Nanobody swaps against small nuclear ribonucleoprotein polypeptide B

The target, this protein from Tritrichomonadida or possibly one domain of it: MTLPIAPNQTLYIKNLDDKISVSELKRQLYCLFSFVGPVVDIEARKGAKTRGQAWVSFISVDAASIAMQRLQGFNLLGKEMNISYAKDKSKSLNDYMEFMKRNVAQEEESETEEPIIRETPILKVEGYPPRTKDTILAVLFRQIKGLQKVEIKEGNYALVHYESATSATEALNHFQNFRVSGEYRLSVQYWNAEEQA

The starting nanobody: QVQLVESGGGLVQAGGSLRLSCAASGFTFSEGNMYWYRQAPGKEREWVAAIISMGGLTRYADSVKGRFTISRDNAKNTVYLQMNSLKPEDTAVYYCNVNLMTSDGRIYTYWGQGTQVTVSA

Co-folded model of the target and the binder:
Amino acid sequence: MTLPIAPNQTLYIKNLDDKISVSELKRQLYCLFSFVGPVVDIEARKGAKTRGQAWVSFISVDAASIAMQRLQGFNLLGKEMNISYAKDKSKSLNDYMEFMKRNVAQEEESETEEPIIRETPILKVEGYPPRTKDTILAVLFRQIKGLQKVEIKEGNYALVHYESATSATEALNHFQNFRVSGEYRLSVQYWNAEEQA
Amino acid sequence: QVQLVESGGGLVQAGGSLRLSCAASGFTFSEGNMYWYRQAPGKEREWVAAIISMGGLTRYADSVKGRFTISRDNAKNTVYLQMNSLKPEDTAVYYCNVNLMTSDGRIYTYWGQGTQVTVSA
Repeated sequence: MTLPIAPNQTLYIKNLDDKISVSELKRQLYCLFSFVGPVVDIEARKGAKTRGQAWVSFISVDAASIAMQRLQGFNLLGKEMNISYAKDKSKSLNDYMEFMKRNVAQEEESETEEPIIRETPILKVEGYPPRTKDTILAVLFRQIKGLQKVEIKEGNYALVHYESATSATEALNHFQNFRVSGEYRLSVQYWNAEEQA
Repeated sequence: QVQLVESGGGLVQAGGSLRLSCAASGFTFSEGNMYWYRQAPGKEREWVAAIISMGGLTRYADSVKGRFTISRDNAKNTVYLQMNSLKPEDTAVYYCNVNLMTSDGRIYTYWGQGTQVTVSA
């Protein structure tokens, strides 16, 4: 193991899905990582040595560090992301820094843990705007490690599947009453599969 | 060219309310992720709120949850920050930030000039 790379604004991500286009991968990463803070650049390529990898650069080191902490091992499109600090800054990040004064942005710190009452790996999610697509919900719920799929159901609710009840509980606590848009707030509860029978 | 112009700052007594606006131009507004930051005297600039273009998702710093509401009006190309139950510790210069990815994968991020909010005891 070489010396640890010092915290910096660019994250190196590996173990990414390499079956979708680079454009779609960048869009998925952008949507996910933008939730933590402003992203200034994403690099991804299809080459034999570079596929399944990406570089995501944030406006600040603190945003990058928080994103690495929150998203380490996050299951994106079926694969757990492996995130580390990058050795080299991206060209777009360098261009941004040259154009603007150095900026330091601080992310909030919060604790949102709640007691577990009824653990299941599947959540029933309601309260999002009508016609919300499953891809939008998937971007949101992928912030919690272990997301497997999101299914929009008739009746304007979704089933959000995690690989474990522990992951589902983290998501339930994190997204309860989450304000999506205007007056829309998420209502998240454990899903009892027997109720569908 | 991208321009962000914050307005609505001012002097207000503790417990009062202000509504900040950020008028945006020079990009497809509906595609922008919009952020509010603030910088108190002698402190680092800190994140306050975000409104993400996809689905209109919002997120808030713990220090402002329940008191501040971010919203956007795509017809007016404007983002708002409704600040209620203001406290002296909310005193800061408030900055608007836009971040977006175009269809060709290029990412743009810009800051406004800021607007001063002063909350007196």

On the target, the site runs from a helix bearing R27, Y30, S34 and F35, through a loop at G37 to V39, into a strand at V40 to I42, with I59, Y96 and M100 nearby. Numbering is sequential along each chain, not an antibody scheme, and swaps always name binder residues. Each candidate is built on the best design so far, the incumbent, and compared with it. Nothing here is measured; every structure and outcome is predicted.

Q: In the binder's CDR1, Y35 hydrogen-bonds to the backbone of target S34 and lies against G37 and P38. M54, in CDR2, touches target C31. Is Y35W/M54R predicted to bind worse than the starting design?

A: No, better, and it becomes the incumbent. The pose shifts. W35 gives up the hydrogen bond but covers target F35 through P38, while R54 only grazes C31. The broader ring probably suits this nonpolar stretch, though neither swap is tested alone.

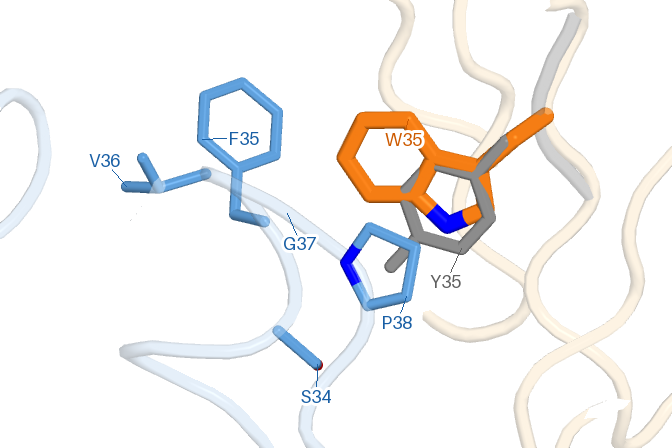
Y35W beside target S34 to P38, with the old side chain gray, the new one orange and target residues blue. Dashes in these pictures mark polar contacts in a single prediction; the discussion ignores those that don't recur across predictions.

Q: In CDR3, the backbone of L100 hydrogen-bonds to target Y30, and I107 lies across target Y30 and V39 to I42. Would L100A/I107L strengthen the predicted grip?

A: No, it weakens it greatly, and no reliable pose emerges. Leucine branches differently from isoleucine and may fit the strand less well, or alanine may leave the loop underfilled.

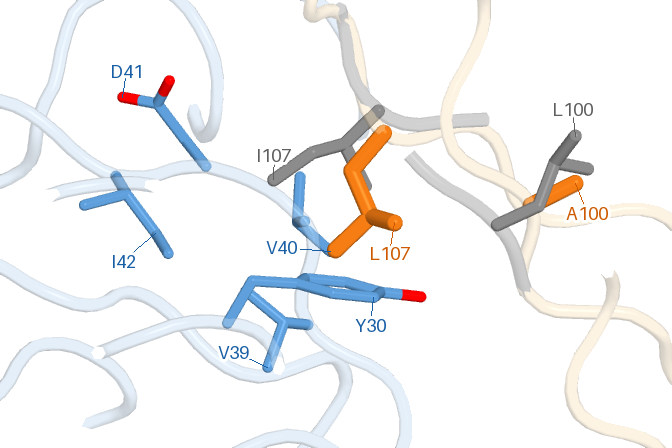
L100A/I107L near target Y30 and V39 to I42.

Q: I52 and L57, in CDR2, rest against target F35, while L100 and I107 both meet target Y30. Suppose I52P/L57P/L100K/I107F were present. Would predicted binding be poorer?

A: Yes, far poorer, with no dependable placement. Prolines restrict the backbone and could distort CDR2, but the CDR3 swaps may contribute too.

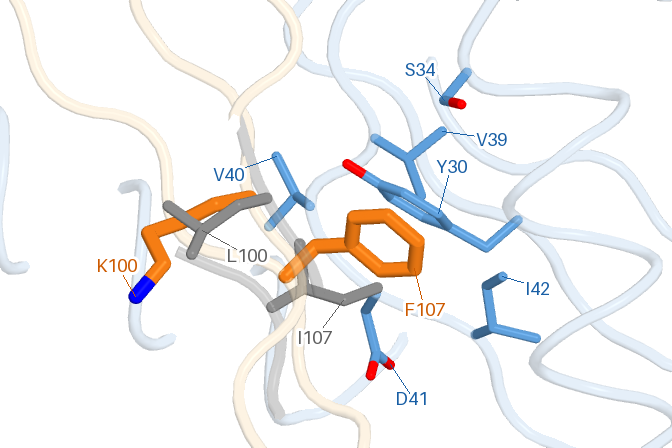
L100K/I107F near target Y30, S34 and V39 to I42.

Q: L57 touches target F35, and G105, in CDR3, has no lasting contact. Is L57K/G105L predicted to bind worse than the incumbent?

A: No, better, so it takes over. L105 reaches target S23 and R27, and K57 still touches F35. As the pose shifts, binder N99 settles against target V39 and binder W35 leaves target F35. Leucine plausibly helps by covering helix surface that glycine cannot reach.

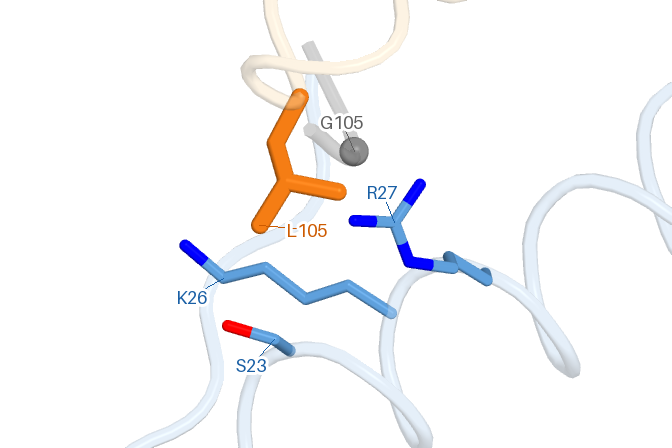
G105L beside target S23, K26 and R27.

Q: N99, in CDR3, hydrogen-bonds to target Y30 and the V39 backbone, and touches P38. Binder L100 also bonds to Y30. Would N99K/L100Q strengthen the predicted grip?

A: No, it is much weaker, and the pose is unresolved. Lysine is longer and cannot both donate and accept hydrogen bonds as an amide does, which may break this network.

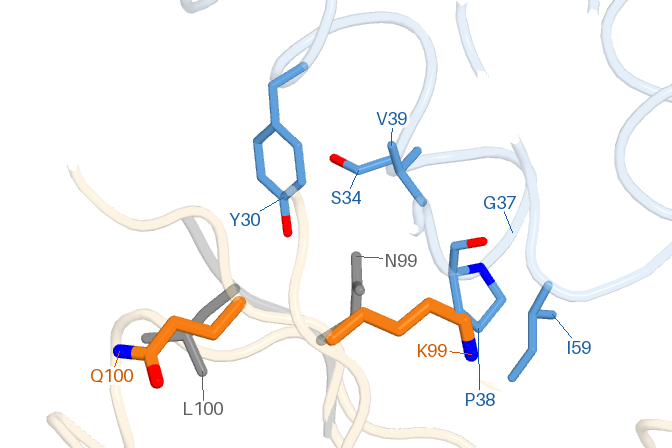
N99K/L100Q near target Y30, P38 and V39.

Q: W35 covers target V36 to P38, K57 touches target F35, N99 links target Y30 and V39, and M101, in CDR3, lies against target R27 and Y30. Suppose W35Y/K57L/N99D/M101L were present. Would predicted binding be poorer?

A: Yes, by a wide margin, with no trustworthy pose. W35Y and K57L restore starting residues that allow docking, so suspicion leans toward the CDR3 swaps.

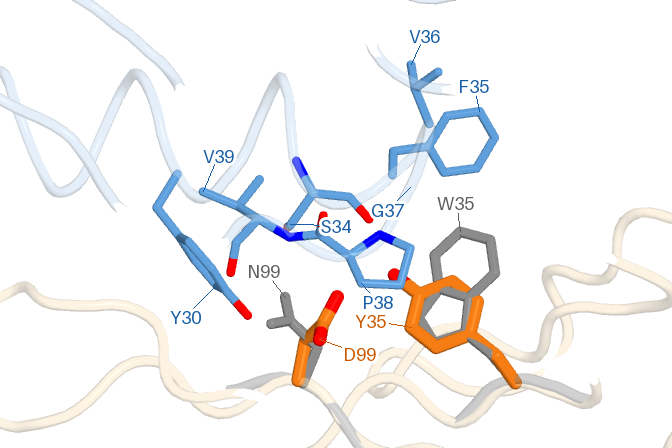
W35Y/N99D near target Y30 and S34 to V39.

Q: N33, in CDR1, hydrogen-bonds to target S34, and I107 spans target Y30 and the strand. Is N33F/I107P predicted to bind worse?

A: Yes, far worse, and its position on the target is uncertain. Phenylalanine's side chain cannot make that bond, and proline may bend CDR3 away from the strand.

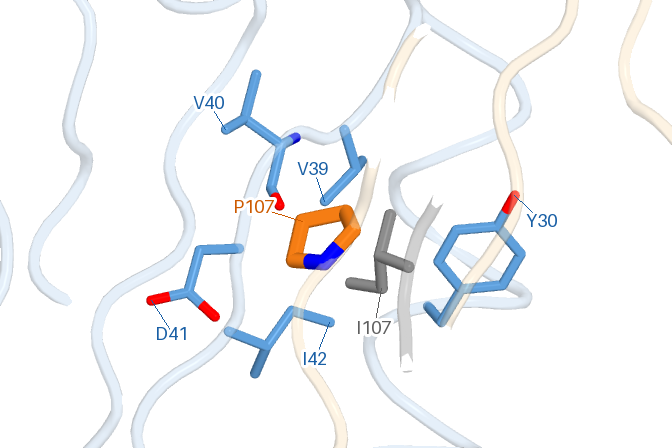
I107P near target Y30 and V39 to I42.

Q: S53, in CDR2, has no lasting contact, and K57 touches target F35. In CDR3, L100 bonds to target Y30 and, in the incumbent's pose, T109 bonds to the target V39 backbone. Would S53A/K57I/L100F/T109N strengthen the predicted grip?

A: Yes, and this is the new incumbent. N109 keeps the V39 bond and adds contact with target Y96, while the shifted pose brings binder Y37 against target I59. I57 and F100 keep their predecessors' contacts, and A53 still has none. The added surface may explain the gain, but no single swap can claim it.

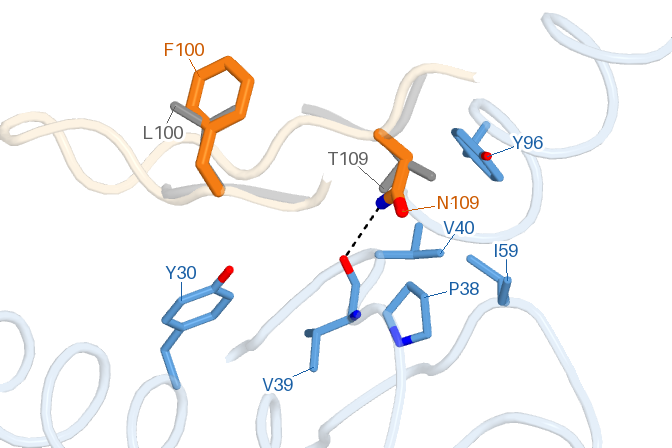
L100F/T109N near target Y30, V39 and Y96.

Q: N33 bonds to target S34, I57 touches target F35, N97 in CDR3 brushes target P38, and L105 covers target S23 and R27. Suppose N33R/I57E/N97P/L105A were present. Would predicted binding be poorer?

A: Yes, much poorer, and the binder sits differently. R33 only skims target Y30 and S34, E57 leaves F35, P97 still brushes P38, and A105 keeps S23 but loses R27. Thinner contact across all the loops probably adds up.

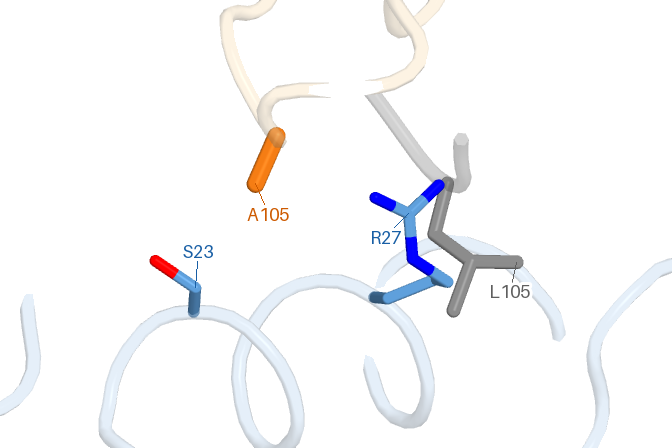
L105A beside target S23 and R27.

Q: N99 links target Y30 and V39, and L105 rests against target S23 and R27. Is N99W/L105Q predicted to bind worse?

A: Yes, far worse, without a credible pose. Tryptophan is probably too bulky for the space between helix and loop, though glutamine's share is unknown.

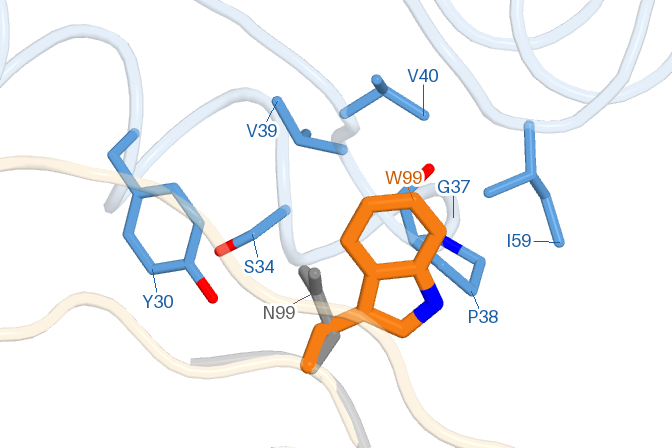
N99W near target Y30, P38 and V39.

Q: N33 bonds to target S34, M101 lies against target R27 and Y30, S103 in CDR3 grazes R27, and N109 meets target V39 and Y96. Would N33P/M101H/S103N/N109E strengthen the predicted grip?

A: No, it weakens it sharply, and no pose is dependable. Neither proline nor glutamate offers asparagine's side-chain hydrogen-bond donor, and histidine is less pliable than methionine. Any of these could matter.

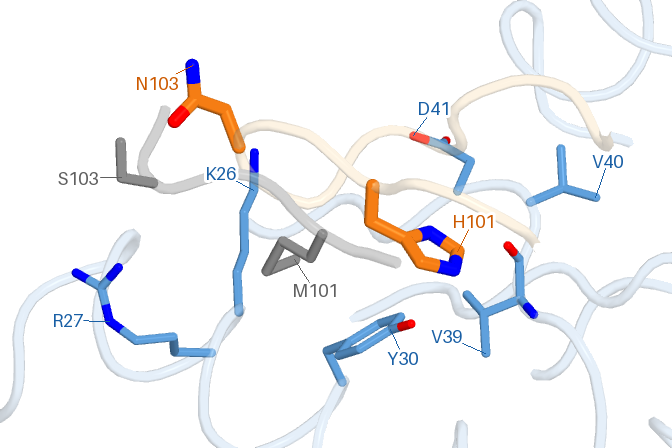
M101H/S103N near target K26, R27 and Y30.

Q: N33 bonds to target S34, F100 to target Y30 and N109 to target V39, while I107 lies along the target strand. Suppose N33P/F100Y/I107V/N109P were present. Would predicted binding be poorer?

A: Yes, far poorer, with the docking unresolved. The prolines may remove hydrogen bonds and strain both loops, masking whatever the milder swaps do.

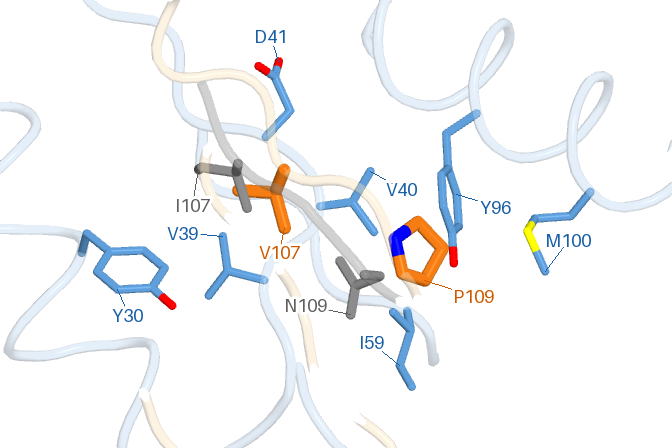
I107V/N109P near target Y30, V39, V40 and Y96.

Q: W35 covers target V36 to P38, and I107 covers target Y30 and V39 to I42. Is W35M/I107Q predicted to bind worse?

A: Yes, much worse, and no convincing pose appears. Losing a flat ring over the loop and putting a polar amide against a largely hydrophobic strand are both plausible costs.

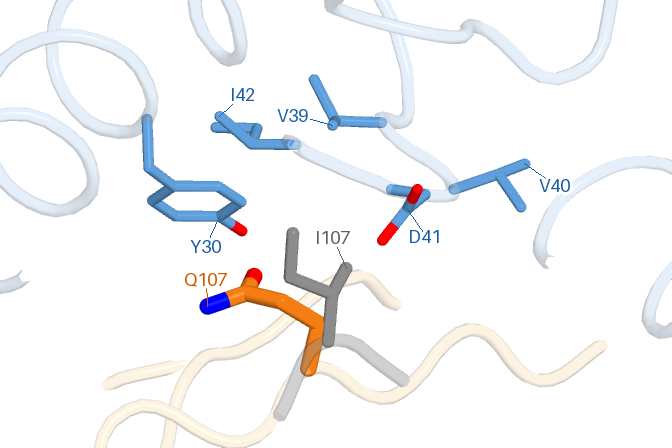
I107Q near target Y30 and V39 to I42.

Q: W35 lies over target V36 to P38, and N99 bonds to target Y30 and the V39 backbone while touching P38. Would W35Y/N99D strengthen the predicted grip?

A: No, it weakens it greatly. D99 holds Y30 but loses P38 and the V39 bond. Y35 regains the bond to target S34 but gives up V36. In the shifted pose, binder N33 bonds to Y30 and binder Y37 leaves target I59. Aspartate cannot donate a side-chain hydrogen bond, which likely explains losing V39, though the smaller ring may cost something too.

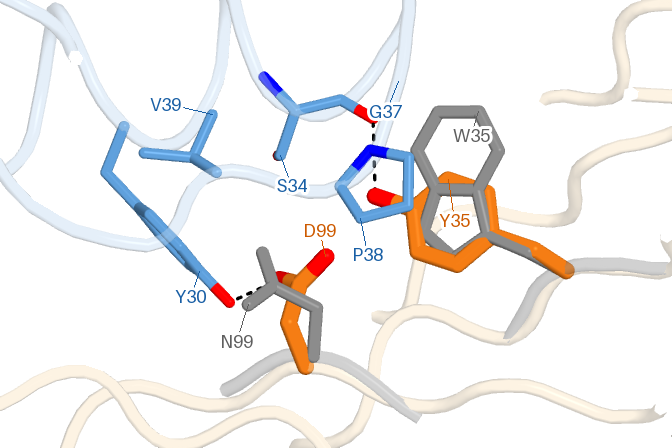
W35Y/N99D near target Y30, S34, P38 and V39.

Q: L105 touches target S23 and R27, and I107 spans target Y30 and the strand. Suppose L105D/I107F were present. Would predicted binding be poorer?

A: Yes, poorer. D105 nevertheless hydrogen-bonds to S23 and forms a salt bridge with R27, and F107 keeps isoleucine's partners. As the pose shifts, binder N33 bonds to target Y30, binder M101 reaches target K26, and binder Y37 leaves target I59. The contacts do not readily explain the decline; the new polar bonds may not repay the water they displace.

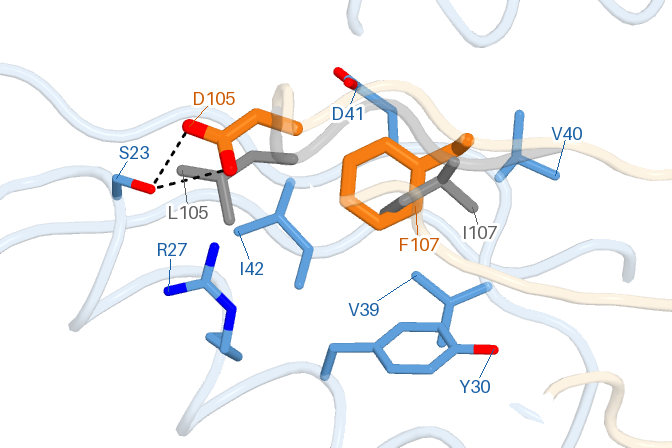
L105D/I107F near target S23, R27, Y30 and V39 to I42.

Q: W35 covers the target loop, M101 and L105 lie against the target helix, and N109 meets target V39 and Y96. Is W35Y/M101L/L105D/N109H predicted to bind worse?

A: Yes, far worse. Y35 retains only target P38, and H109 touches target V40 and Y96 without the V39 bond. L101 keeps target R27 and Y30, and D105 again bonds to S23 and R27. The pose shifts, with binder N33 bonding to Y30 and binder N99 leaving P38. A looser hold around the loop may outweigh the salt bridge.

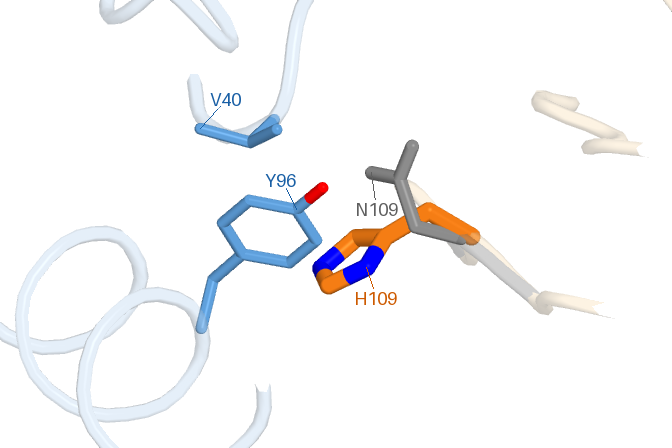
N109H beside target V40 and Y96.

The last incumbent, from the eighth candidate, is best overall. It carries Y35W/S53A/M54R/L57I/L100F/G105L/T109N and is predicted to bind far better than the start, with a confidently modelled interface.

Its sequence: QVQLVESGGGLVQAGGSLRLSCAASGFTFSEGNMWWYRQAPGKEREWVAAIIARGGITRYADSVKGRFTISRDNAKNTVYLQMNSLKPEDTAVYYCNVNFMTSDLRIYNYWGQGTQVTVSA

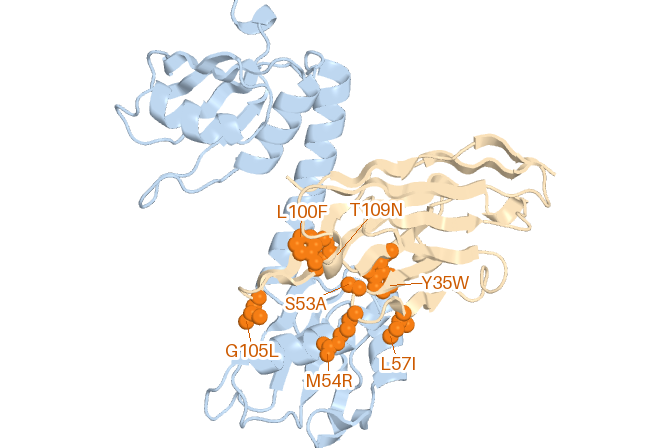
The final complex, target pale blue and binder pale orange, with side chains that differ from the start as orange spheres.

The predictions favor small neutral amides where the target offers hydrogen bonds: binder N99 between target Y30 and the V39 backbone, binder N33 at target S34, and binder N109 at target V39 and Y96. Binder position 100 bonds to Y30 through its backbone, and leucine and phenylalanine both serve there.

Around these bonds they favor nonpolar cover. Binder W35 lies over target V36 to P38, binder I107 across target Y30 and the strand, and binder M101 and L105 along the target helix. Binder I52, I57 and R59 surround target F35, although lysine also serves at 57. From the framework, Y37 and W111 reach target I59.

The predictions discourage prolines in the contact loops, charge or bulk at binder 99, smaller side chains at 35, and replacing N33 or I107. Candidates with aspartate at 105 fall short despite its salt bridge. Because every swap comes with others, these preferences are inferences from combinations.